# Substitutions in an antibody Fv against a single domain-containing protein

Target, a single domain-containing protein from the obscura group: MGFTPETEVSLNNYAHTAYPGRCVLDMEPSLVTLELGQGINLPNIPCVVLYCIGDGYGALHKCDHSKPPQSCRYGDFQKLDAAFPDCCQRKIICD

Starting antibody Fv, numbered sequentially along each chain: VH: EVQLVESGGGLVQPGGSLRLSCAASGFEIYFLGISWVRQAPGKGLEWVASINRALRKIDYADSVKGRFTISADTSKNTAYLQMNSLRAEDTAVYYCARDLGPFNLLDLWGQGTLVTVSS VL: DIQMTQSPSSLSASVGDRVTITCRASQDIGILLAWYQQKPGKAPKLLIYSASRLRSGVPSRFSGSGSGTDFTLTISSLQPEDFATYYCQQTLSIPLTFGQGTKVEIK

Predicted structure:
Amino acid sequence: MGFTPETEVSLNNYAHTAYPGRCVLDMEPSLVTLELGQGINLPNIPCVVLYCIGDGYGALHKCDHSKPPQSCRYGDFQKLDAAFPDCCQRKIICD
Amino acid sequence: EVQLVESGGGLVQPGGSLRLSCAASGFEIYFLGISWVRQAPGKGLEWVASINRALRKIDYADSVKGRFTISADTSKNTAYLQMNSLRAEDTAVYYCARDLGPFNLLDLWGQGTLVTVSS
Amino acid sequence: DIQMTQSPSSLSASVGDRVTITCRASQDIGILLAWYQQKPGKAPKLLIYSASRLRSGVPSRFSGSGSGTDFTLTISSLQPEDFATYYCQQTLSIPLTFGQGTKVEIK
């Protein structure tokens, strides 16, 4: 039994002076750079996708887990290996 | 390879309908938008419609509102432009372009498909 | 709606010339301006975005400048492959609007 939360997008600055025009993520031990229009699934945060949309800005896509169904709360992720947004699916625990 | 390929253009009578397709490869259209831009013979560029599934945005130029419908099938990684009630002034090459919203930068364009509306 | 006005509408130039094309927005668009090149029978290609950011793979003889309402595309030394029509586009808001185009021809 699963419920897929709504998704949200935030616009963040991933610019780095050494890589003009690219989006840069520090993923120790190395940097990952994205060109215009490239995206990546964040390896350390499940079901989060970043796309580079110009001049170092990135569109960060994630699941909005703040609004479970009324009288319920979210349990475990059900489809973490699925493509976004299906990977957002959660078990619901209702009283 | 990152590309966009339009199809579905052709000759149609005024009042007729066509559906254009924009097949994307090398990226997922769920995350990045698609815009249709048209160019009448010998004329400049005119934006027609945009869709972005992740931003939940659909927009139309005033000249096509009520007649054209943009959509996307993410399972086929394809956007569509349904064009109804076509007029002679809709005659143009129709390009689809990747639209990097929210800034609406059109960074990748297809080769275009010709729509001719005449008797 | 934001109107984009390009000038000149056409120009003739020789290989090696410095070419300047201007674009004016009807209201402040910050740096949210793109430049496109289009050759006959081909789709437009993005050259410059964010007013001055050169797209990867675009020759360095192309440059862009400006902010607010007044913008310039410069080709420092015109090459044979640069004879084309150039368009500006504001990327701030819907409806997306383009300049009328500037055709660069061989003198």
């Amino acid at each position: 039994m699963g419920f897929t939360p709504e998704t949200e997008v935030s616009l963040n600055n991933y610019a780095h002076t050494a890589y003009p025009g690219r989006c840069v993520l520090d993923m120790e031990p190395s940097l990952v750079t994205l060109e215009l229009g490239q995206g990546i699934n964040l390896p350390n945060i499940p079901c989060v996708v970043l796309y580079c949309i110009g001049d170092g800005y990135g569109a960060l896509h994630k699941c909005d887990h703040s609004k479970p169904p009324q009288s319920c709360r979210y349990g475990d992720f059900q489809k973490l290996d699925a493509a976004f947004p299906d990977c957002c699916q959660r078990k619901i625990i209702c009283d | 390879e990152v590309q966009l390929v339009e199809s579905g253009g052709g000759l149609v009578q005024p009042g007729g309908s066509l559906r254009l397709s924009c097949a994307a490869s090398g990226f997922e259209i769920y995350f990045l938008g698609i815009s249709w831009v048209r160019q009448a013979p010998g004329k400049g560029l005119e934006w027609v419609a945009s869709i972005n599934r992740a931003l939940r945005k659909i927009d139309y130029a005033d000249s096509v509102k009520g007649r054209f419908t943009i959509s996307a099938d993410t399972s086929k990684n394809t956007a569509y432009l349904q064009m109804n009630s076509l007029r002679a002034e809709d005659t143009a090459v129709y390009y689809c372009a990747r639209d990097l919203g929210p800034f609406n930068l059109l960074d990748l364009w297809g080769q275009g498909t010709l729509v001719t509306v005449s008797s | 709606d934001i109107q984009m006005t390009q000038s000149p509408s056409s120009l003739s130039a020789s290989v090696g010339d410095r070419v300047t094309i201007t674009c004016r927005a009807s209201q402040d668009i910050g740096i949210l301006l793109a430049w496109y090149q289009q050759k006959p029978g081909k789709a437009p290609k993005l050259l410059i975005y964010s007013a001055s950011r050169l797209r990867s793979g675009v020759p360095s003889r192309f440059s862009g400048s400006g902010s607010g309402t007044d913008f310039t595309l410069t080709i420092s030394s015109l090459q044979p492959e640069d004879f084309a029509t150039y368009y500006c586009q504001q990327t701030l808001s819907i409806p997306l609007t383009f300049g009328q185009g500037t055709k660069v021809e061989i003198k």

Every structure and every effect on binding described here comes from computational prediction rather than measurement.

1. Q: Heavy-chain L32 rests against target G37 and Y51, while light-chain R53 touches target G21 and forms a salt bridge with target D55. Would heavy-chain L32Q with light-chain R53S strengthen the predicted grip? A: No, the predicted grip weakens greatly, and the starting design remains the parent. The mutant cannot be placed reliably on the target, so its contacts are unknown. Making a hydrophobic contact polar and removing a charge pair could each be costly, but their effects cannot be separated here.

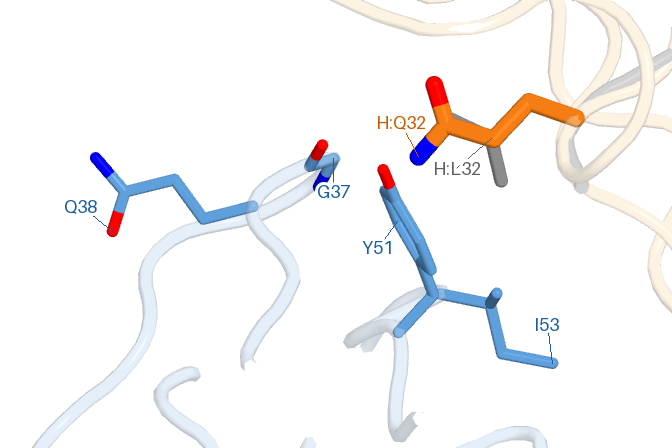
Heavy-chain L32Q, overlaid on the parent's pose near target G37, Q38, Y51 and I53, with the old side chain gray, the new one orange and target residues blue. Each close-up shows one of several predicted models, with close polar atoms joined by dashes; the text follows the consensus of the predictions, so the two can differ.

2. Q: Heavy-chain K57 has no lasting contact with the target. How does K57S look for binding? A: Unremarkable, with predicted binding about the same, so the parent stays. The serine also makes no stable contact, which probably explains the indifference. Neighboring heavy-chain R56 loses a hydrogen bond to target T7 at little apparent cost.

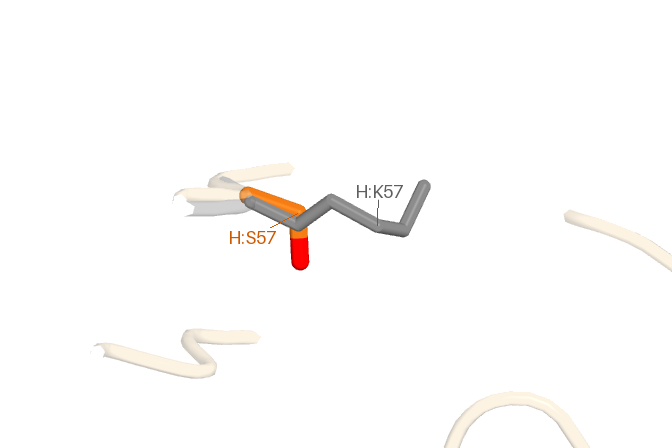
Heavy-chain K57S, with no target residue near enough to be drawn.

3. Q: Heavy-chain E28, in CDR-H1, only grazes target Y51. Is E28N tolerated without loss of predicted affinity? A: Yes, and predicted affinity even improves, making this mutant the parent. The asparagine forms a hydrogen bond with the backbone of target F84, a job well suited to a short, neutral amide. That bond seems to outweigh losing the contact of heavy-chain L55 with target V9 and a hydrogen bond from heavy-chain R56 to target T7.

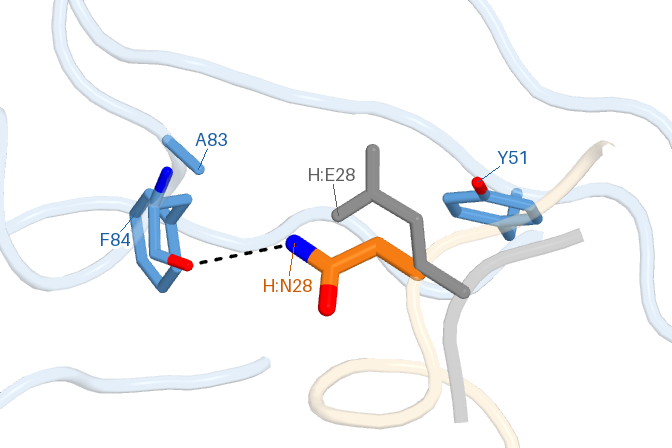
Heavy-chain E28N with target Y51, A83 and F84.

4. Q: Heavy-chain R98, at the base of CDR-H3, lies against target G37. Would R98L be a gain or a loss for binding? A: A large predicted loss, and the parent is kept. The leucine makes no lasting contact, and heavy-chain L100, heavy-chain D107 and light-chain Y49 let go of target I53, L36 and G54, respectively. New polar links from the light chain to target E35, L36 and D55 do not compensate. The long arginine probably both reaches the target and helps seat the surrounding loop.

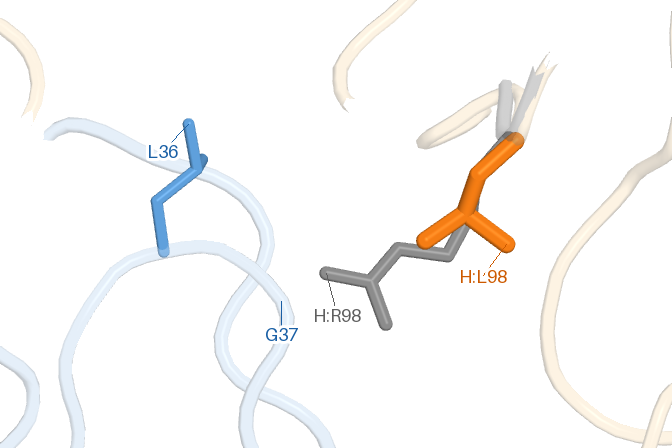
Heavy-chain R98L with target L36 and G37.

5. Q: Heavy-chain N28 bonds to the backbone of target F84, and heavy-chain R98 meets target G37. Heavy-chain G101 and light-chain S56 merely brush target I53 and E35, respectively. Would heavy-chain N28S, R98F and G101L with light-chain S56V tighten the modelled grip? A: No, it is predicted to be far weaker, and none is kept. No dependable binding arrangement emerges. Losing the arginine is a plausible cause, given mutant 4, but any of the substitutions may contribute.

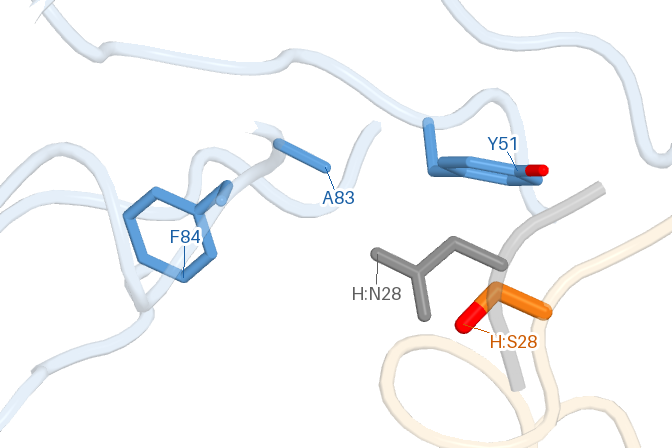
Heavy-chain N28S with target Y51, A83 and F84.

6. Q: Heavy-chain F31 sits among target V49, Y51, H61 and F84. How does F31P look for binding? A: Poor; predicted binding deteriorates sharply, and the parent stands. Proline still touches target Y51 and H61 and gains a backbone hydrogen bond to the latter, but it leaves target V49 and F84. Heavy-chain N28 also loses its bond to target F84. The small, rigid ring probably underfills this pocket and may distort the loop.

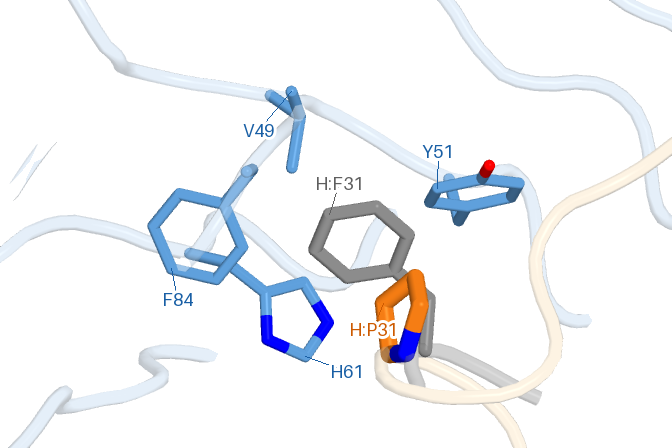
Heavy-chain F31P with target V49, Y51, H61 and F84.

7. Q: Heavy-chain F31 occupies that same pocket, whereas heavy-chain R53 has no stable partner on the target. Are F31H and R53I tolerated together? A: Yes, and computed affinity even rises, so both pass into the new parent. Histidine preserves the pocket contacts and adds a hydrogen bond to target H61, while heavy-chain L55 regains target V9. A ring that can both fill space and hydrogen-bond may suit this partly polar site. The isoleucine makes no lasting contact, but it could be helping indirectly.

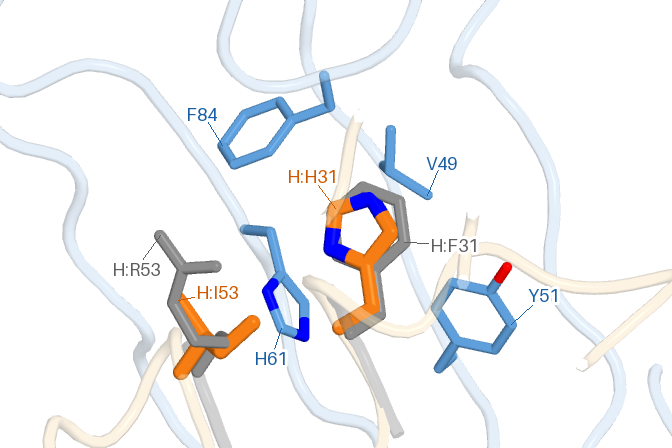
Heavy-chain F31H and R53I with target V49, Y51, H61 and F84.

8. Q: Heavy-chain H31 now fills the pocket and bonds to target H61. Would H31N be a gain or a loss? A: A large loss in predicted binding, so histidine stays. The asparagine ends up outside the pocket, touching and hydrogen-bonding to target Q38. Heavy-chain R56 and R98 lose their bonds to the backbone of target T7 and G37, respectively, suggesting that the binder has shifted. Hydrogen-bonding ability apparently cannot replace a side chain's fit against the pocket's nonpolar walls.

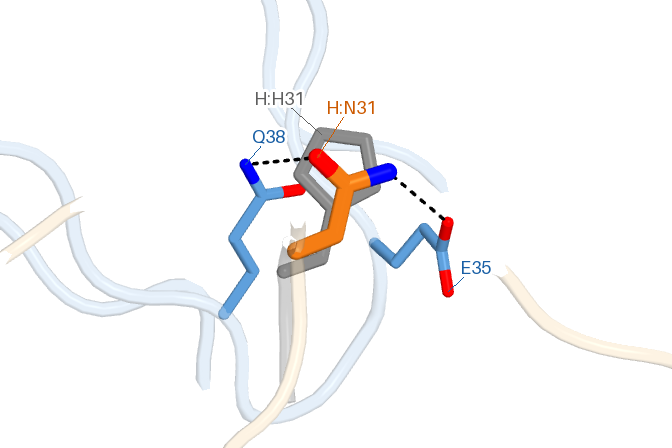
Heavy-chain H31N, with the parent overlaid on the mutant's pose, near target E35 and Q38.

9. Q: On the heavy chain, H31 holds the pocket, N52 has no regular contact, L55 meets target V9 and G101 skims target I53. Would H31L, N52S, L55F and G101L together strengthen the grip? A: Yes, they strengthen predicted binding, and all four enter the parent. Heavy-chain L31 keeps the pocket contacts and bonds through its backbone to target H61, and heavy-chain F55 lies on target V9. Heavy-chain S52 and L101 add no new contacts, while heavy-chain L105 and light-chain R55 ease away from target L36. A better hydrophobic fit at heavy-chain positions 31 and 55 is plausible, though no single substitution can be credited.

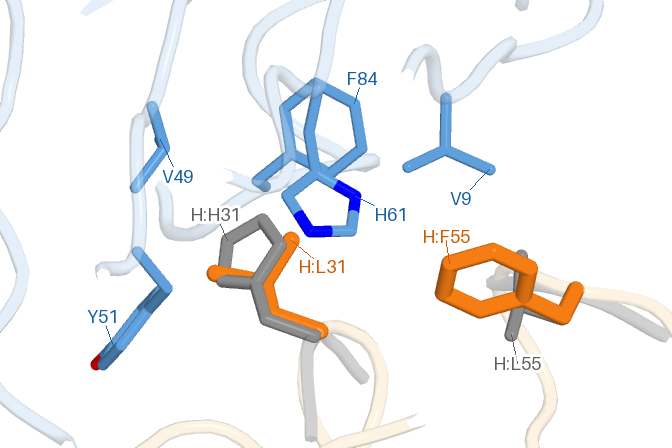
Heavy-chain H31L and L55F with target V9, V49, Y51, H61 and F84.

10. Q: Heavy-chain L32 leans on target Y51, and light-chain R55 just reaches target L36. How does heavy-chain L32M with light-chain R55H look for binding? A: Poor; modelled binding deteriorates, and neither is kept. Both new residues make much the same contacts as the old ones. Heavy-chain L105 settles back against target L36, but heavy-chain L31 loses its backbone bond to target H61. Methionine may be nudging its neighbor, although the light-chain substitution could also be responsible.

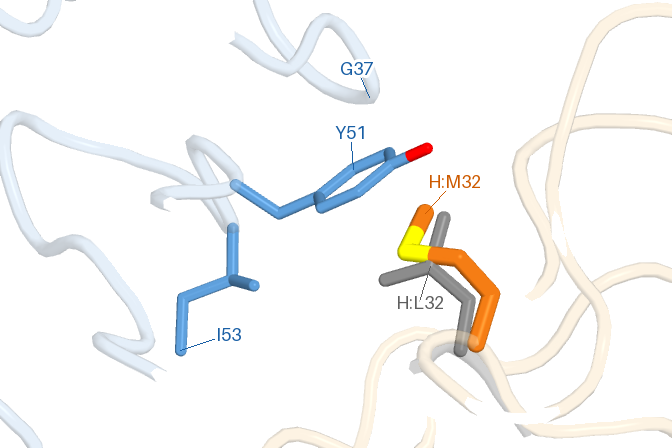
Heavy-chain L32M with target G37, Y51 and I53.

11. Q: Heavy-chain L31 sits in the pocket with its backbone bonded to target H61, and heavy-chain F55 covers target V9. Are L31F and F55L, which restore the starting residues, tolerated? A: No, predicted affinity drops, and the parent is retained. Phenylalanine keeps the pocket contacts without the backbone bond, and the smaller leucine scarcely reaches target V9. This supports the parent's pairing of residues without showing which matters more.

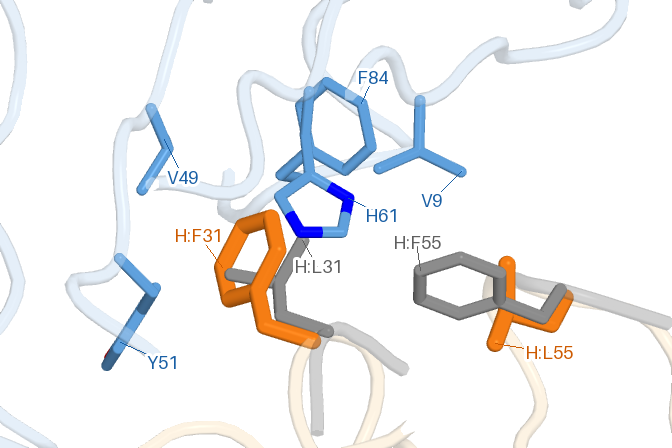
Heavy-chain L31F and F55L with target V9, V49, Y51, H61 and F84.

12. Q: Heavy-chain L31 and F55 engage the pocket and target V9, heavy-chain D99 has no stable contact, and heavy-chain L101 grazes target I53. Would L31F, F55L, D99G and L101M be a gain or a loss? A: A large predicted loss, leaving the parent in place. The first two substitutions alter contacts as in mutant 11. Methionine settles against target I53 and G54 and light-chain R55 regains target L36, but heavy-chain F103 leaves target Y57 and light-chain S56 loses a hydrogen bond to target E35. The steeper fall than in mutant 11 implicates the added CDR-H3 pair, perhaps through a change in loop shape or flexibility.

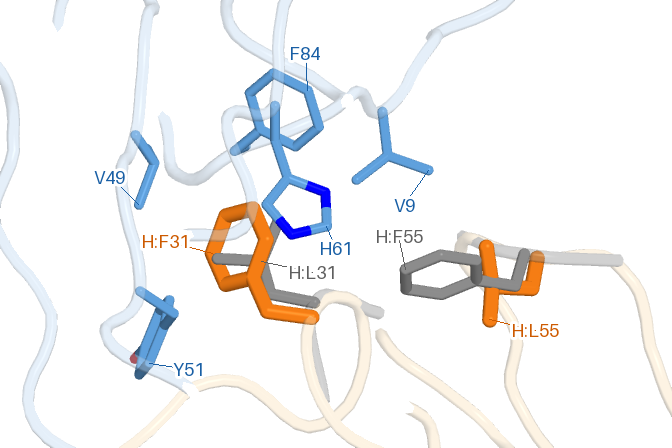
Heavy-chain L31F and F55L in mutant 12, with target V9, V49, Y51, H61 and F84.

13. Q: Heavy-chain L31 fills the pocket, and heavy-chain F103 touches target I53 and Y57. Light-chain Y49, a framework residue, lies against target L36 and G54, and light-chain S56 bonds to target E35. Would heavy-chain L31M and F103W with light-chain Y49N and S56D strengthen the grip? A: No, the computed grip is far weaker, and the parent stays. The mutant's position on the target is too uncertain to assign contacts. Aspartate might repel target E35, and asparagine gives up a broad aromatic surface, but neither explanation is tested alone.

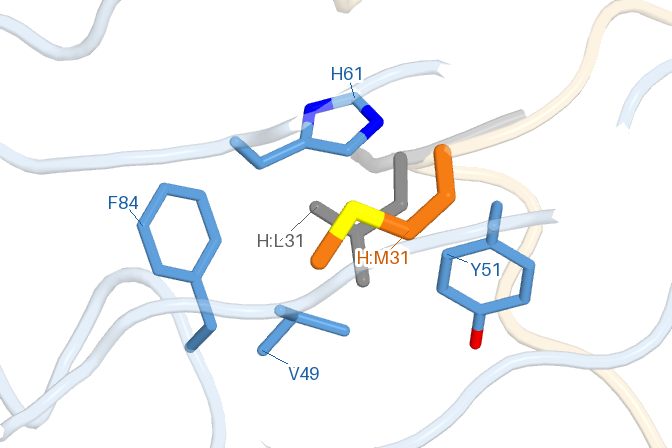
Heavy-chain L31M with target V49, Y51, H61 and F84.

14. Q: Heavy-chain F103 rests on target I53 and Y57. How does F103H look for binding? A: Unremarkable, with expected binding roughly unchanged, so phenylalanine is kept. Histidine makes no lasting contact, while heavy-chain F55 picks up target L11 and heavy-chain L105 closes on target L36. These gains may offset the loss, or the phenylalanine may have contributed little.

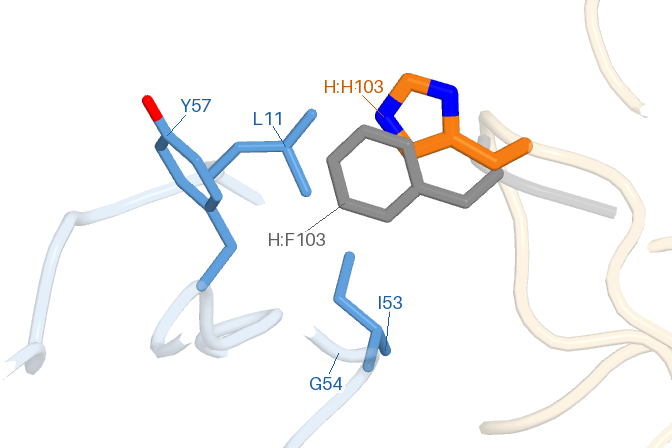
Heavy-chain F103H with target L11, I53, G54 and Y57.

15. Q: Heavy-chain L100 nestles against target L36, G37 and I53, while heavy-chain L105 lightly brushes target L36, I53 and G54. Are L100R and L105F tolerated? A: No, much of the predicted affinity is lost, and neither is carried forward. The complex cannot be modelled with any certainty. Arginine would bring a charge onto a hydrophobic patch, and phenylalanine might crowd the same area.

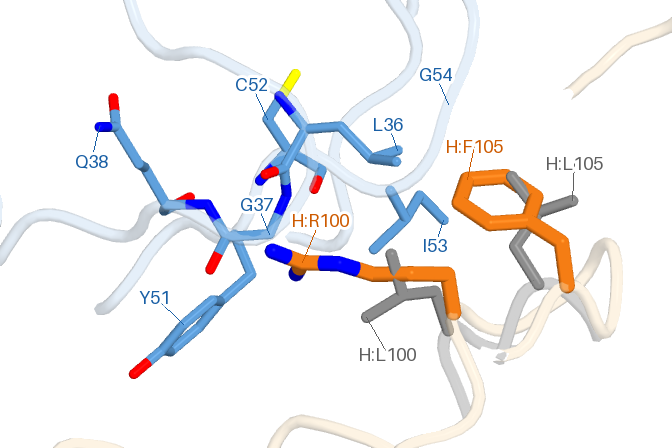
Heavy-chain L100R and L105F, overlaid on the parent's pose near target L36, G37, Q38, Y51, C52, I53 and G54.

16. Q: Heavy-chain L100 still covers target L36, G37 and I53. Would L100K alone be a gain or a loss? A: A large loss in predicted binding, and leucine stays. Again no reliable placement is found, and this time a single substitution is responsible. Burying a positive charge against nonpolar surface probably costs too much, which would also fit mutant 15.

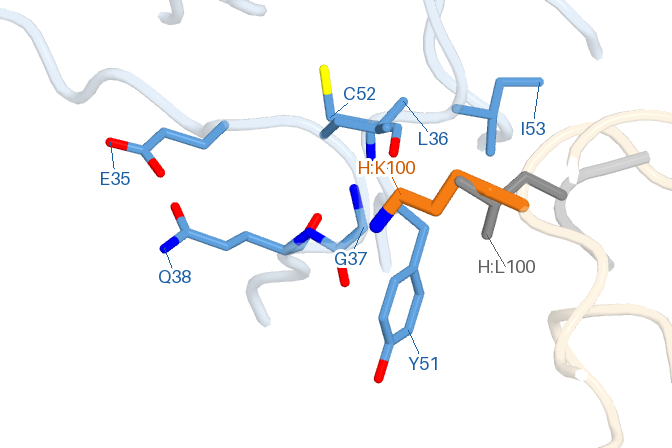
Heavy-chain L100K, overlaid on the parent's pose near target E35, L36, G37, Q38, Y51, C52 and I53.

The best design overall is mutant 9: VH: EVQLVESGGGLVQPGGSLRLSCAASGFNIYLLGISWVRQAPGKGLEWVASISIAFRKIDYADSVKGRFTISADTSKNTAYLQMNSLRAEDTAVYYCARDLLPFNLLDLWGQGTLVTVSS VL: DIQMTQSPSSLSASVGDRVTITCRASQDIGILLAWYQQKPGKAPKLLIYSASRLRSGVPSRFSGSGSGTDFTLTISSLQPEDFATYYCQQTLSIPLTFGQGTKVEIK

It differs from the start by heavy-chain E28N, F31L, N52S, R53I, L55F and G101L. Its interface is modelled with confidence, and it is predicted to bind far better than the starting design.

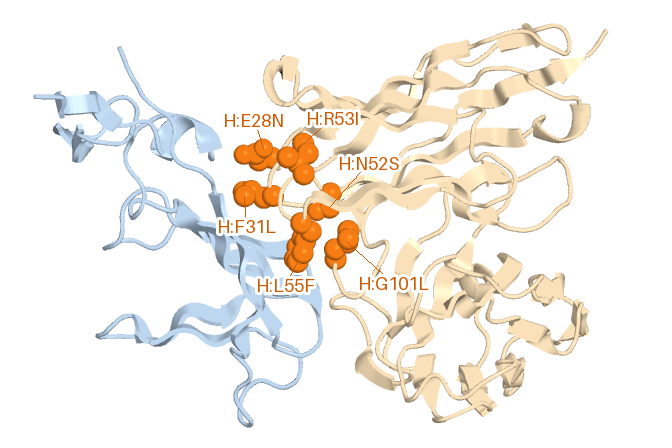
The whole final complex, with the target pale blue, the binder pale orange and the side chains that differ from the start as orange spheres.

What, then, does this target want from a binder? The predictions favor well-fitted side chains at two largely hydrophobic sites. The pocket of target V49, Y51, H61 and F84 takes heavy-chain position 31, where leucine and histidine each appear in improved combinations that fill it and hydrogen-bond to target H61. The patch of target L36, G37 and I53 favors a nonpolar residue, leucine, at heavy-chain position 100.

Around these sites, the predictions favor polar side chains that reach the target's backbone: heavy-chain N28 to target F84, and heavy-chain R98 to target G37. Heavy-chain L32 on target Y51, heavy-chain F55 on target V9, light-chain Y49 on target L36 and the salt bridge from light-chain R53 to target D55 also look worth keeping, though each is changed only alongside other substitutions. Heavy-chain positions 57 and 103 appear more forgiving.

The predictions argue against proline or asparagine at heavy-chain position 31, a hydrophobic replacement for heavy-chain R98, and a positive charge at heavy-chain position 100.